A nanobody against Rickettsia typhi RuvC

A tryptophan on a strand marks this site on the crossover junction endodeoxyribonuclease RuvC from Rickettsia typhi. Around it lie a neighboring strand, a lysine-bearing helix and a loop carrying a leucine. The structures here are models, and every effect on binding is predicted from them rather than measured.

The target sequence is: MIVLGIDPALGNLGWALVAKEYTKLKYLASGTIKTHSKDEIHNRLAFINSTLEKVILKYQPNIAAIEETFINTNSVTSLKLGYARGAIMSLIGRYNLNMQEFKPNTVKKTVTGYGHAKKEQILYMIKHLIPGTDLITNSDEADAVALAYTSLVTKKY

The starting nanobody, numbered sequentially along its chain, is: QLQLVESGGGLVQAGGSMRLSCAASRNVEFFEMGWHRQAPGKQRELVAKIVDDILNYADSVKGRFTISRDNTKNTVYLQMNSLKVEDTAVYYCAAYDSEEQRTYWGQGTQVTVSS

Modelled complex:
Amino acid sequence: MIVLGIDPALGNLGWALVAKEYTKLKYLASGTIKTHSKDEIHNRLAFINSTLEKVILKYQPNIAAIEETFINTNSVTSLKLGYARGAIMSLIGRYNLNMQEFKPNTVKKTVTGYGHAKKEQILYMIKHLIPGTDLITNSDEADAVALAYTSLVTKKY
Amino acid sequence: QLQLVESGGGLVQAGGSMRLSCAASRNVEFFEMGWHRQAPGKQRELVAKIVDDILNYADSVKGRFTISRDNTKNTVYLQMNSLKVEDTAVYYCAAYDSEEQRTYWGQGTQVTVSS
Repeated sequence: MIVLGIDPALGNLGWALVAKEYTKLKYLASGTIKTHSKDEIHNRLAFINSTLEKVILKYQPNIAAIEETFINTNSVTSLKLGYARGAIMSLIGRYNLNMQEFKPNTVKKTVTGYGHAKKEQILYMIKHLIPGTDLITNSDEADAVALAYTSLVTKKY
Repeated sequence: QLQLVESGGGLVQAGGSMRLSCAASRNVEFFEMGWHRQAPGKQRELVAKIVDDILNYADSVKGRFTISRDNTKNTVYLQMNSLKVEDTAVYYCAAYDSEEQRTYWGQGTQVTVSS
């Protein structure tokens, strides 16, 4: 069972791959996808998708775990996040991955025991929960790992 | 076991260029490979990493530094251009083997950028 965790963002997207083999969790890889606000939106989305496609082809995940977002206002920032999420979901569908969404507080509670955990607490806890994550220092990567972890320890059926 | 040996460090003028090499003692084609640095009094930070052909850079070096690898030589490179005094640090090669779930570090190489 291999989970691709995705922390959606147009500017700094985090991704991570975590496997579960029997009872052991196994960190495979993680990274970020960065785009610039000066670039055209369709080119930024295309770059995100082409990079995530390489990850999918390389690691062959079974599940994509994405942060669930509540957008209550029609702001420019909320709209651009919606574009990024839509592009990512379209890619997930093209590869027939099982998609799971998790609320931010659910992920925080699963990883730290507290629904309002700070980003430093998330980073600290993943290093104790998943062997091999000691090189991760970026909070977007850590959030992606936390999403993948949450998927692997949460009952799905 | 895996051994990582860095080379290419030294003294360079600001605005100059330098290339670091990290030679691995065996095949690292499927490893997450990266360069980290530690300036005096600071925590070690990621500079660049390569996972397959997916590249990540710290914001402070993007556009100036390029990570690459040559799998036929089991070697990872860091090309550093437009060097700044702030780039002064010990640079460490790191490798993660997901099969063994192990992280390996090189000994580090000093890079000093003078104004």

In the binder's CDR2, K49 hydrogen-bonds to the backbone of target S30 and forms a salt bridge with target E141. In CDR3, Y96 lies against target Y27 and G132, while framework residues H36 and W105 cover target L135. Each mutant is compared with the parent, the best design so far, and its mutations carry forward only where stated.

What does E32F do in CDR1? It is predicted to be harmless. The glutamate's hydrogen bond to target Y27 gives way to ring packing against target Y27 and A29, apparently an even trade.

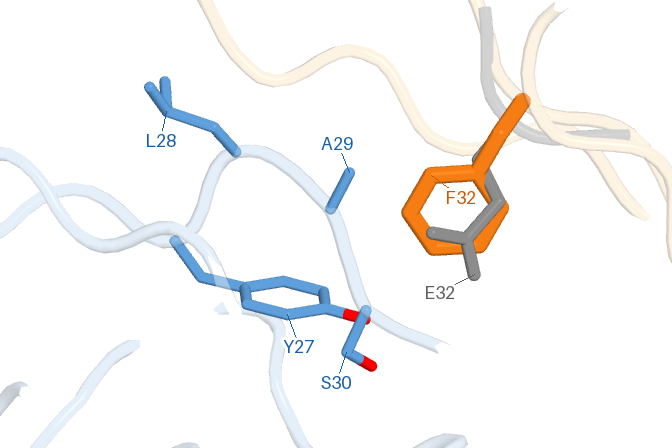
E32F is shown with the old side chain in gray, the new one in orange and target Y27, L28, A29 and S30 in blue. These views use one predicted model apiece and draw its polar contacts as dashes; the discussion ignores those that don't recur across predictions.

How does F30L, also in CDR1, fare? Predicted binding is about the same. Both side chains only graze target K58, so the ring probably adds little to the interface.

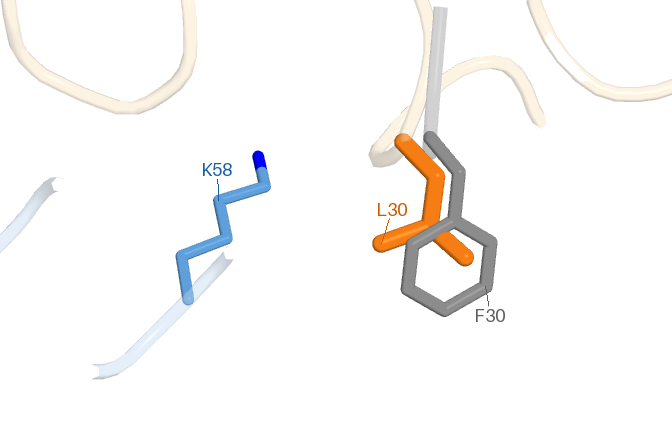
F30L is shown beside target K58.

What follows from K49M in CDR2? The mutant is predicted to bind far worse, and the model cannot place it reliably. Methionine has similar reach but no charged amino group, which suggests that the bonds to target S30 and E141 anchor the binder.

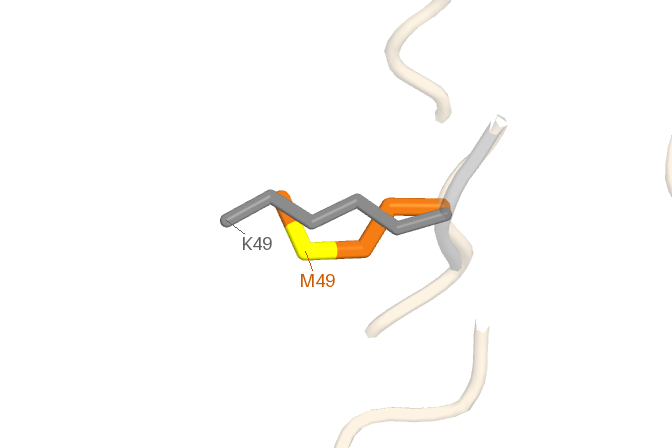
K49M is shown with the old binder laid onto the new pose.

What about N56Q+E99Q? The calculation is indifferent. Binder Q56 keeps the hydrogen bond to the backbone of target T32 and adds one to target E141, while Q99 in CDR3 gives up a salt bridge with target K26. These effects may be small or may cancel.

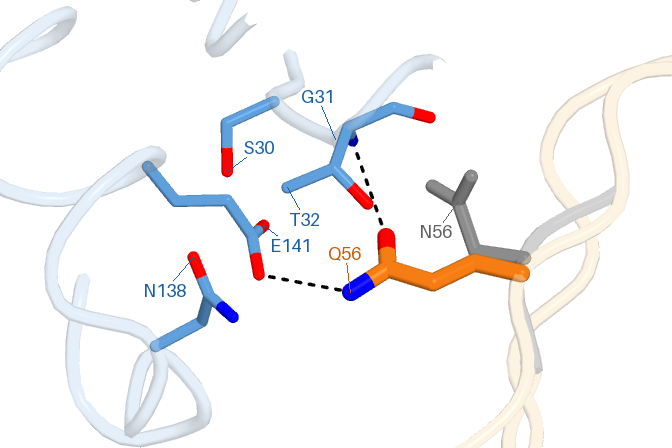
N56Q is shown with target G31, T32 and E141.

Does T103M in CDR3 change anything? It is predicted to bind about as well as the parent. Methionine still rests on target L135 but loses the hydrogen bond to target D134, which therefore seems dispensable.

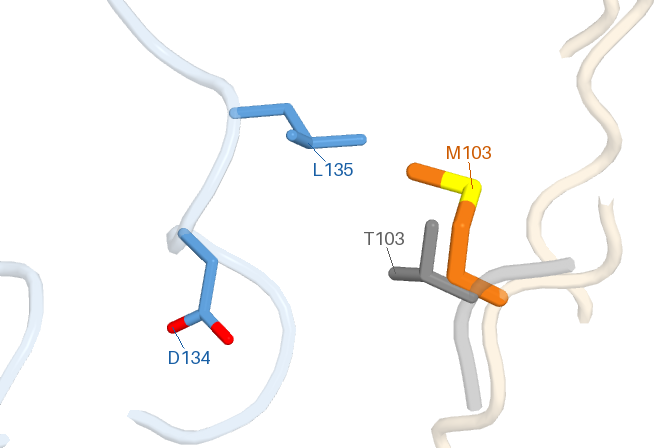
T103M is shown with target D134 and L135.

How does D53E+N56Q+Y96M compare? It is strongly disfavored by the calculation, with no dependable binding mode. In the parent, D53 pairs with target K54, and Y96 both packs against target Y27 and bonds to its backbone. Since N56Q is tolerated above, suspicion falls on the other two mutations.

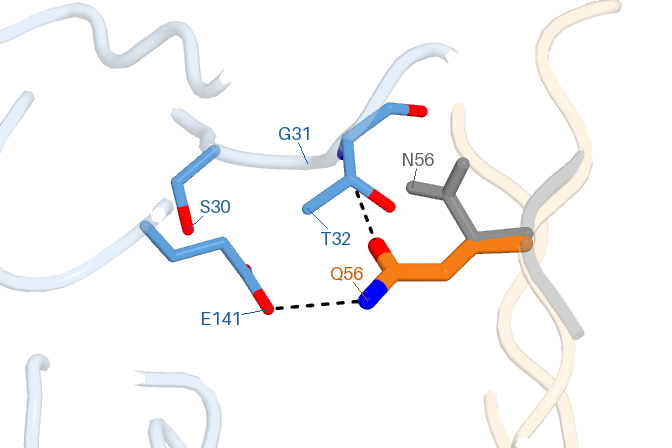
N56Q is shown with target S30, T32 and E141.

What happens with D53W+S98W? Binding is predicted to be much weaker, and the binder's placement is uncertain. Tryptophans replace the salt bridge to target K54 and a small serine resting on target L28. Crowding is plausible, but neither mutation can be singled out.

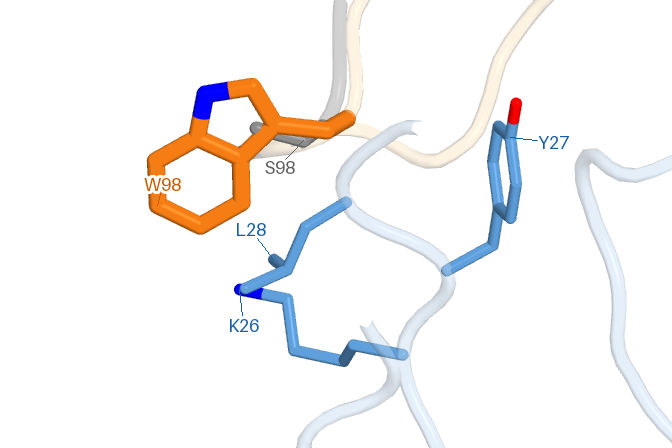
S98W is shown with target K26, Y27 and L28.

What is the effect of Q101H in CDR3? It is predicted to be harmful. Histidine stays against target K26, but its hydrogen bond goes to the backbone of target Y27 instead of L25. Binder E99 and T103 also lose polar contacts, although N56Q+E99Q loses these without penalty, so the contacts offer no clear explanation.

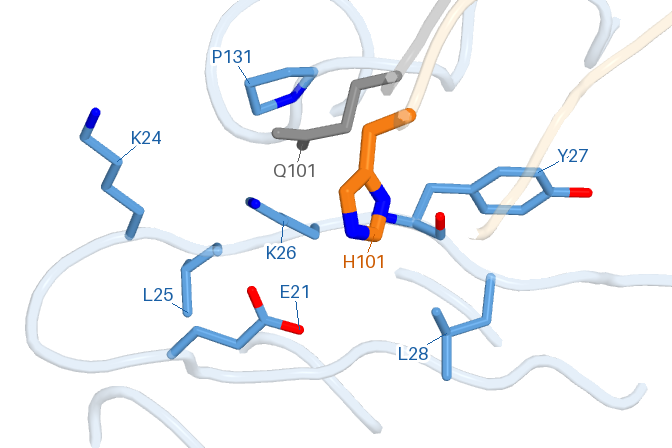
Q101H is shown with target L25, K26 and Y27.

How does CDR2 respond to I54W+N56Y? The mutant is predicted to bind far more weakly, and no convincing complex emerges. The parent's I54 touches target W15, and its N56 fits against target G31 and T32. Large rings at both positions may be more than this surface can hold.

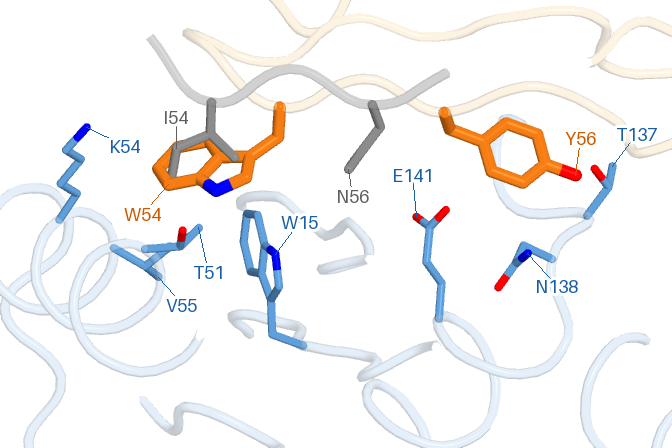
I54W+N56Y is shown with target W15, T51, K54 and E141.

And D53Q+I54W? This pair is predicted to bind worse. Binder W54 spreads from target W15 onto K54, V55, K58 and Y59 of the target helix, while binder Q53 loses the salt bridge to target K54. The wider packing may fail to repay the lost charge pair, or the bulk itself may be costly.

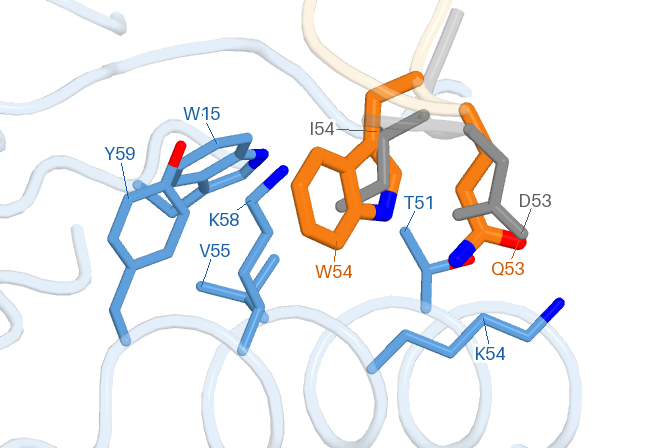
D53Q+I54W is shown with target W15, K54, V55, K58 and Y59.

Where does V51F+S98E stand? The calculation strongly disfavors it and finds no trustworthy placement. In the parent, V51 brushes target W15, A29, S30 and Y59, and S98 sits on target L28. A ring may not fit the first spot, or a charge may not suit the second.

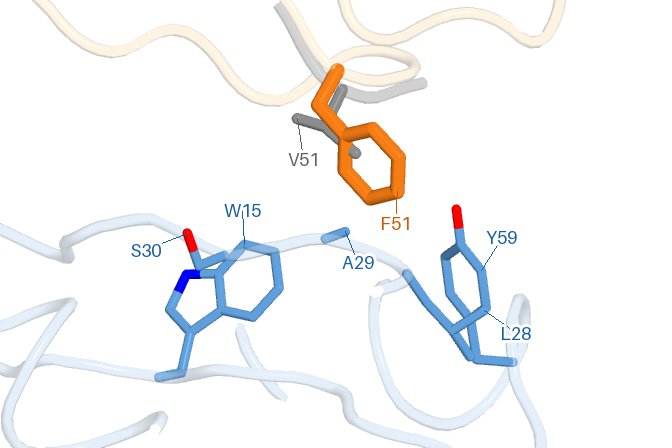
V51F is shown with target W15, A29, S30 and Y59.

What does Y96D do? It is predicted to be very harmful, leaving the binder without a settled position. A short, charged aspartate probably cannot replace the ring's packing against target Y27 and G132, and it would be costly to bury.

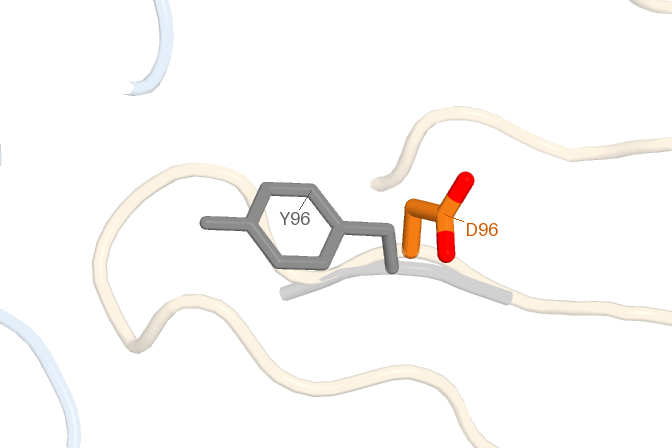
Y96D is shown with the old binder laid onto the new pose.

What does Y96W do? It is predicted to bind slightly more tightly and becomes the parent. Tryptophan retains the packing against target Y27 and G132 and hydrogen-bonds to the backbone of target L28, where tyrosine bonds to that of Y27. An aromatic ring with a hydrogen-bond donor seems to suit this strand.

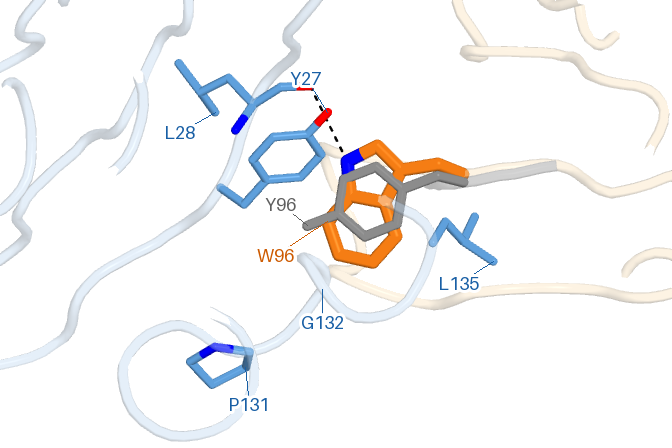
Y96W is shown with target Y27, L28, G132 and L135.

How does D52V+N56D+T103S fare? It is predicted to bind better, and all three mutations carry forward. Binder V52 gives up a salt bridge with target K58 but packs more widely, against target K54, K58 and Y59, whose lysine stems and ring offer nonpolar surface. Binder D56 keeps the bond to the backbone of target T32, adds one to its side chain and pairs with target K34, despite the like charge of target E141 nearby. Binder position 103 makes only faint contact before and after. The CDR2 mutations look the likelier contributors, but none is tested alone.

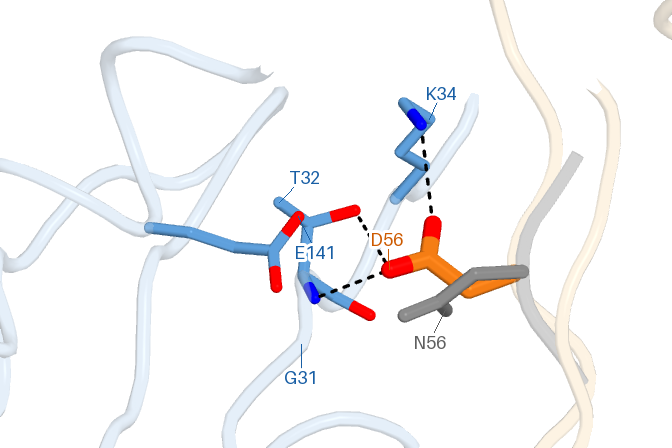
N56D is shown with target T32, K34 and E141.

What comes of F30W+Q101D? The mutant is predicted to bind far worse. Binder W30 makes firmer contact with target K58, and binder D101 trades a hydrogen bond to the backbone of target Y27 for a salt bridge with target K24. Framework contacts with target L135 and T137 also disappear, so the local gains may come at the expense of the overall fit.

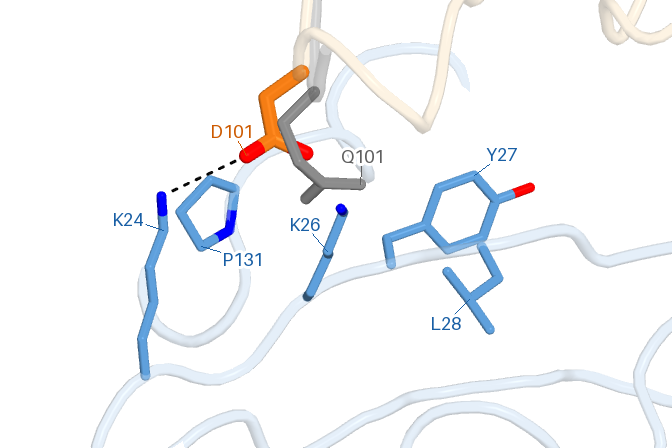
Q101D is shown with target K24, K26 and Y27.

What about Y57Q+W96K+Q101I? It is heavily disfavored by the calculation. Binder position 57 keeps its backbone bond to target K34, but binder K96 and I101 lose the hydrogen bonds to the backbone of target Y27 and L28, along with packing on target K26 and Y27. Letting go of this strand is the likely cost.

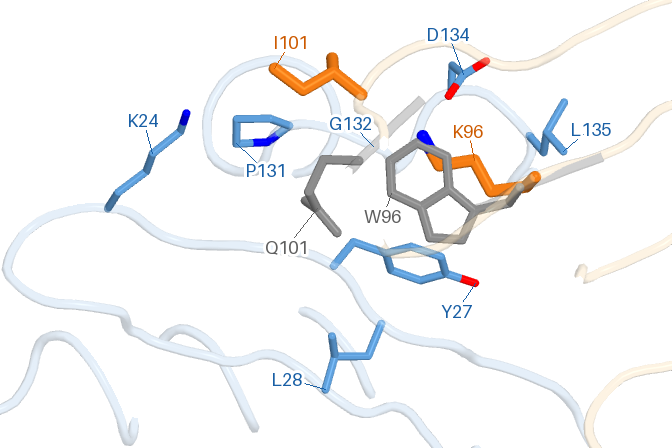
W96K+Q101I is shown with target Y27, L28, P131 and G132.

How does V28I+W96Y+S98A compare? Predicted binding is essentially unchanged, so the parent stays. Tyrosine preserves the packing on target Y27 and G132, though not the bond to target L28, and alanine rests on that leucine as serine does. Binder position 28 has no lasting contact either way. This fits a small difference between the two rings at binder position 96.

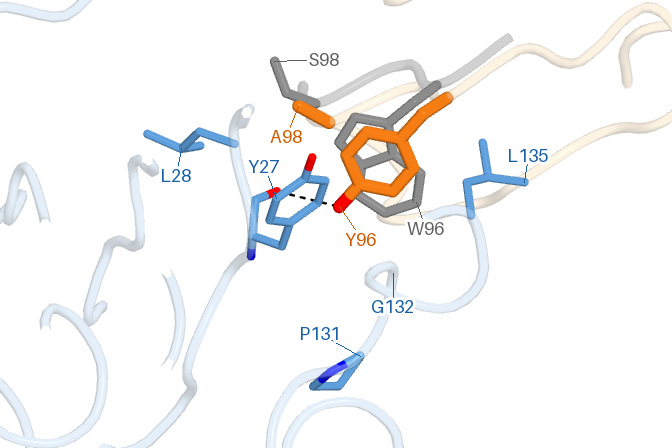
W96Y+S98A is shown with target Y27, L28 and G132.

What is the effect of E29P+F31A in CDR1? The pair is predicted to be helpful and is kept. Neither original residue contacts the target steadily, nor does the proline, and the alanine only skims target L28 and Y59. Nearby, binder E32 gains packing on target Y27 and a hydrogen bond to the backbone of target S30, while binder H36 exchanges packing on target L135 for a bond to its backbone. The benefit may be indirect, through a reshaped or stiffer loop.

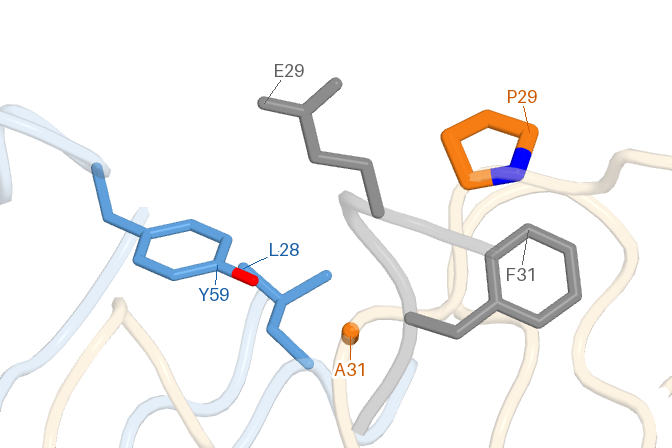
E29P+F31A is shown with target L28 and Y59.

Where does K49V+I54M+S98V stand? It is predicted to bind far more weakly than the parent, and its position on the target is in doubt. In the parent, K49 bonds to the backbone of target S30 and pairs with target E141, while binder I54 rests on target T51 and binder S98 on target L28. Valine can make neither of the lysine's bonds, a likely cost given the result for K49M, though the other two mutations may contribute.

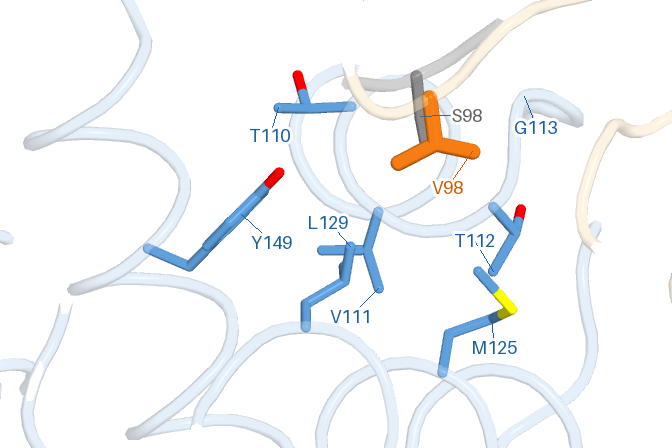
S98V is shown with the old binder laid onto the new pose, near target T110, V111, M125, L129 and Y149.

The best design overall carries E29P+F31A+D52V+N56D+Y96W+T103S. It has a confidently modeled interface and is predicted to bind far better than the start.

Its sequence is: QLQLVESGGGLVQAGGSMRLSCAASRNVPFAEMGWHRQAPGKQRELVAKIVVDILDYADSVKGRFTISRDNTKNTVYLQMNSLKVEDTAVYYCAAWDSEEQRSYWGQGTQVTVSS

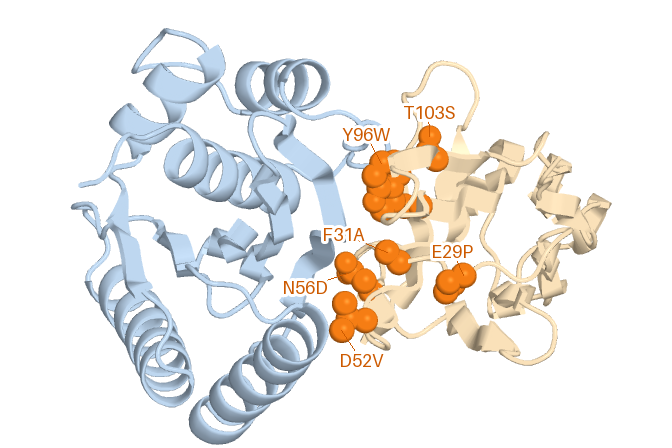
The final complex shows the target in pale blue and the binder in pale orange, with side chains that differ from the start as orange spheres.

The predictions favor a binder that holds the target strand from K26 to K34, largely through its backbone. The clearest needs are lysine at binder position 49, reaching target S30 and E141, and tryptophan or tyrosine at binder position 96. Glutamine is preferred at binder position 101. With less certainty, because they are tested in combinations, the predictions also favor binder V52 against the helix, binder D56 beside target T32 and K34, and P29 with A31 in CDR1.

Binder positions 30, 32 and 103 allow some variation, and 98 tolerates a small alanine. The calculations argue against removing the charge at binder position 49 or the ring at 96. Combinations that replace binder D53 or put larger side chains at binder positions 51, 54 or 98 are also disfavored, even where the extra bulk touches more of the target.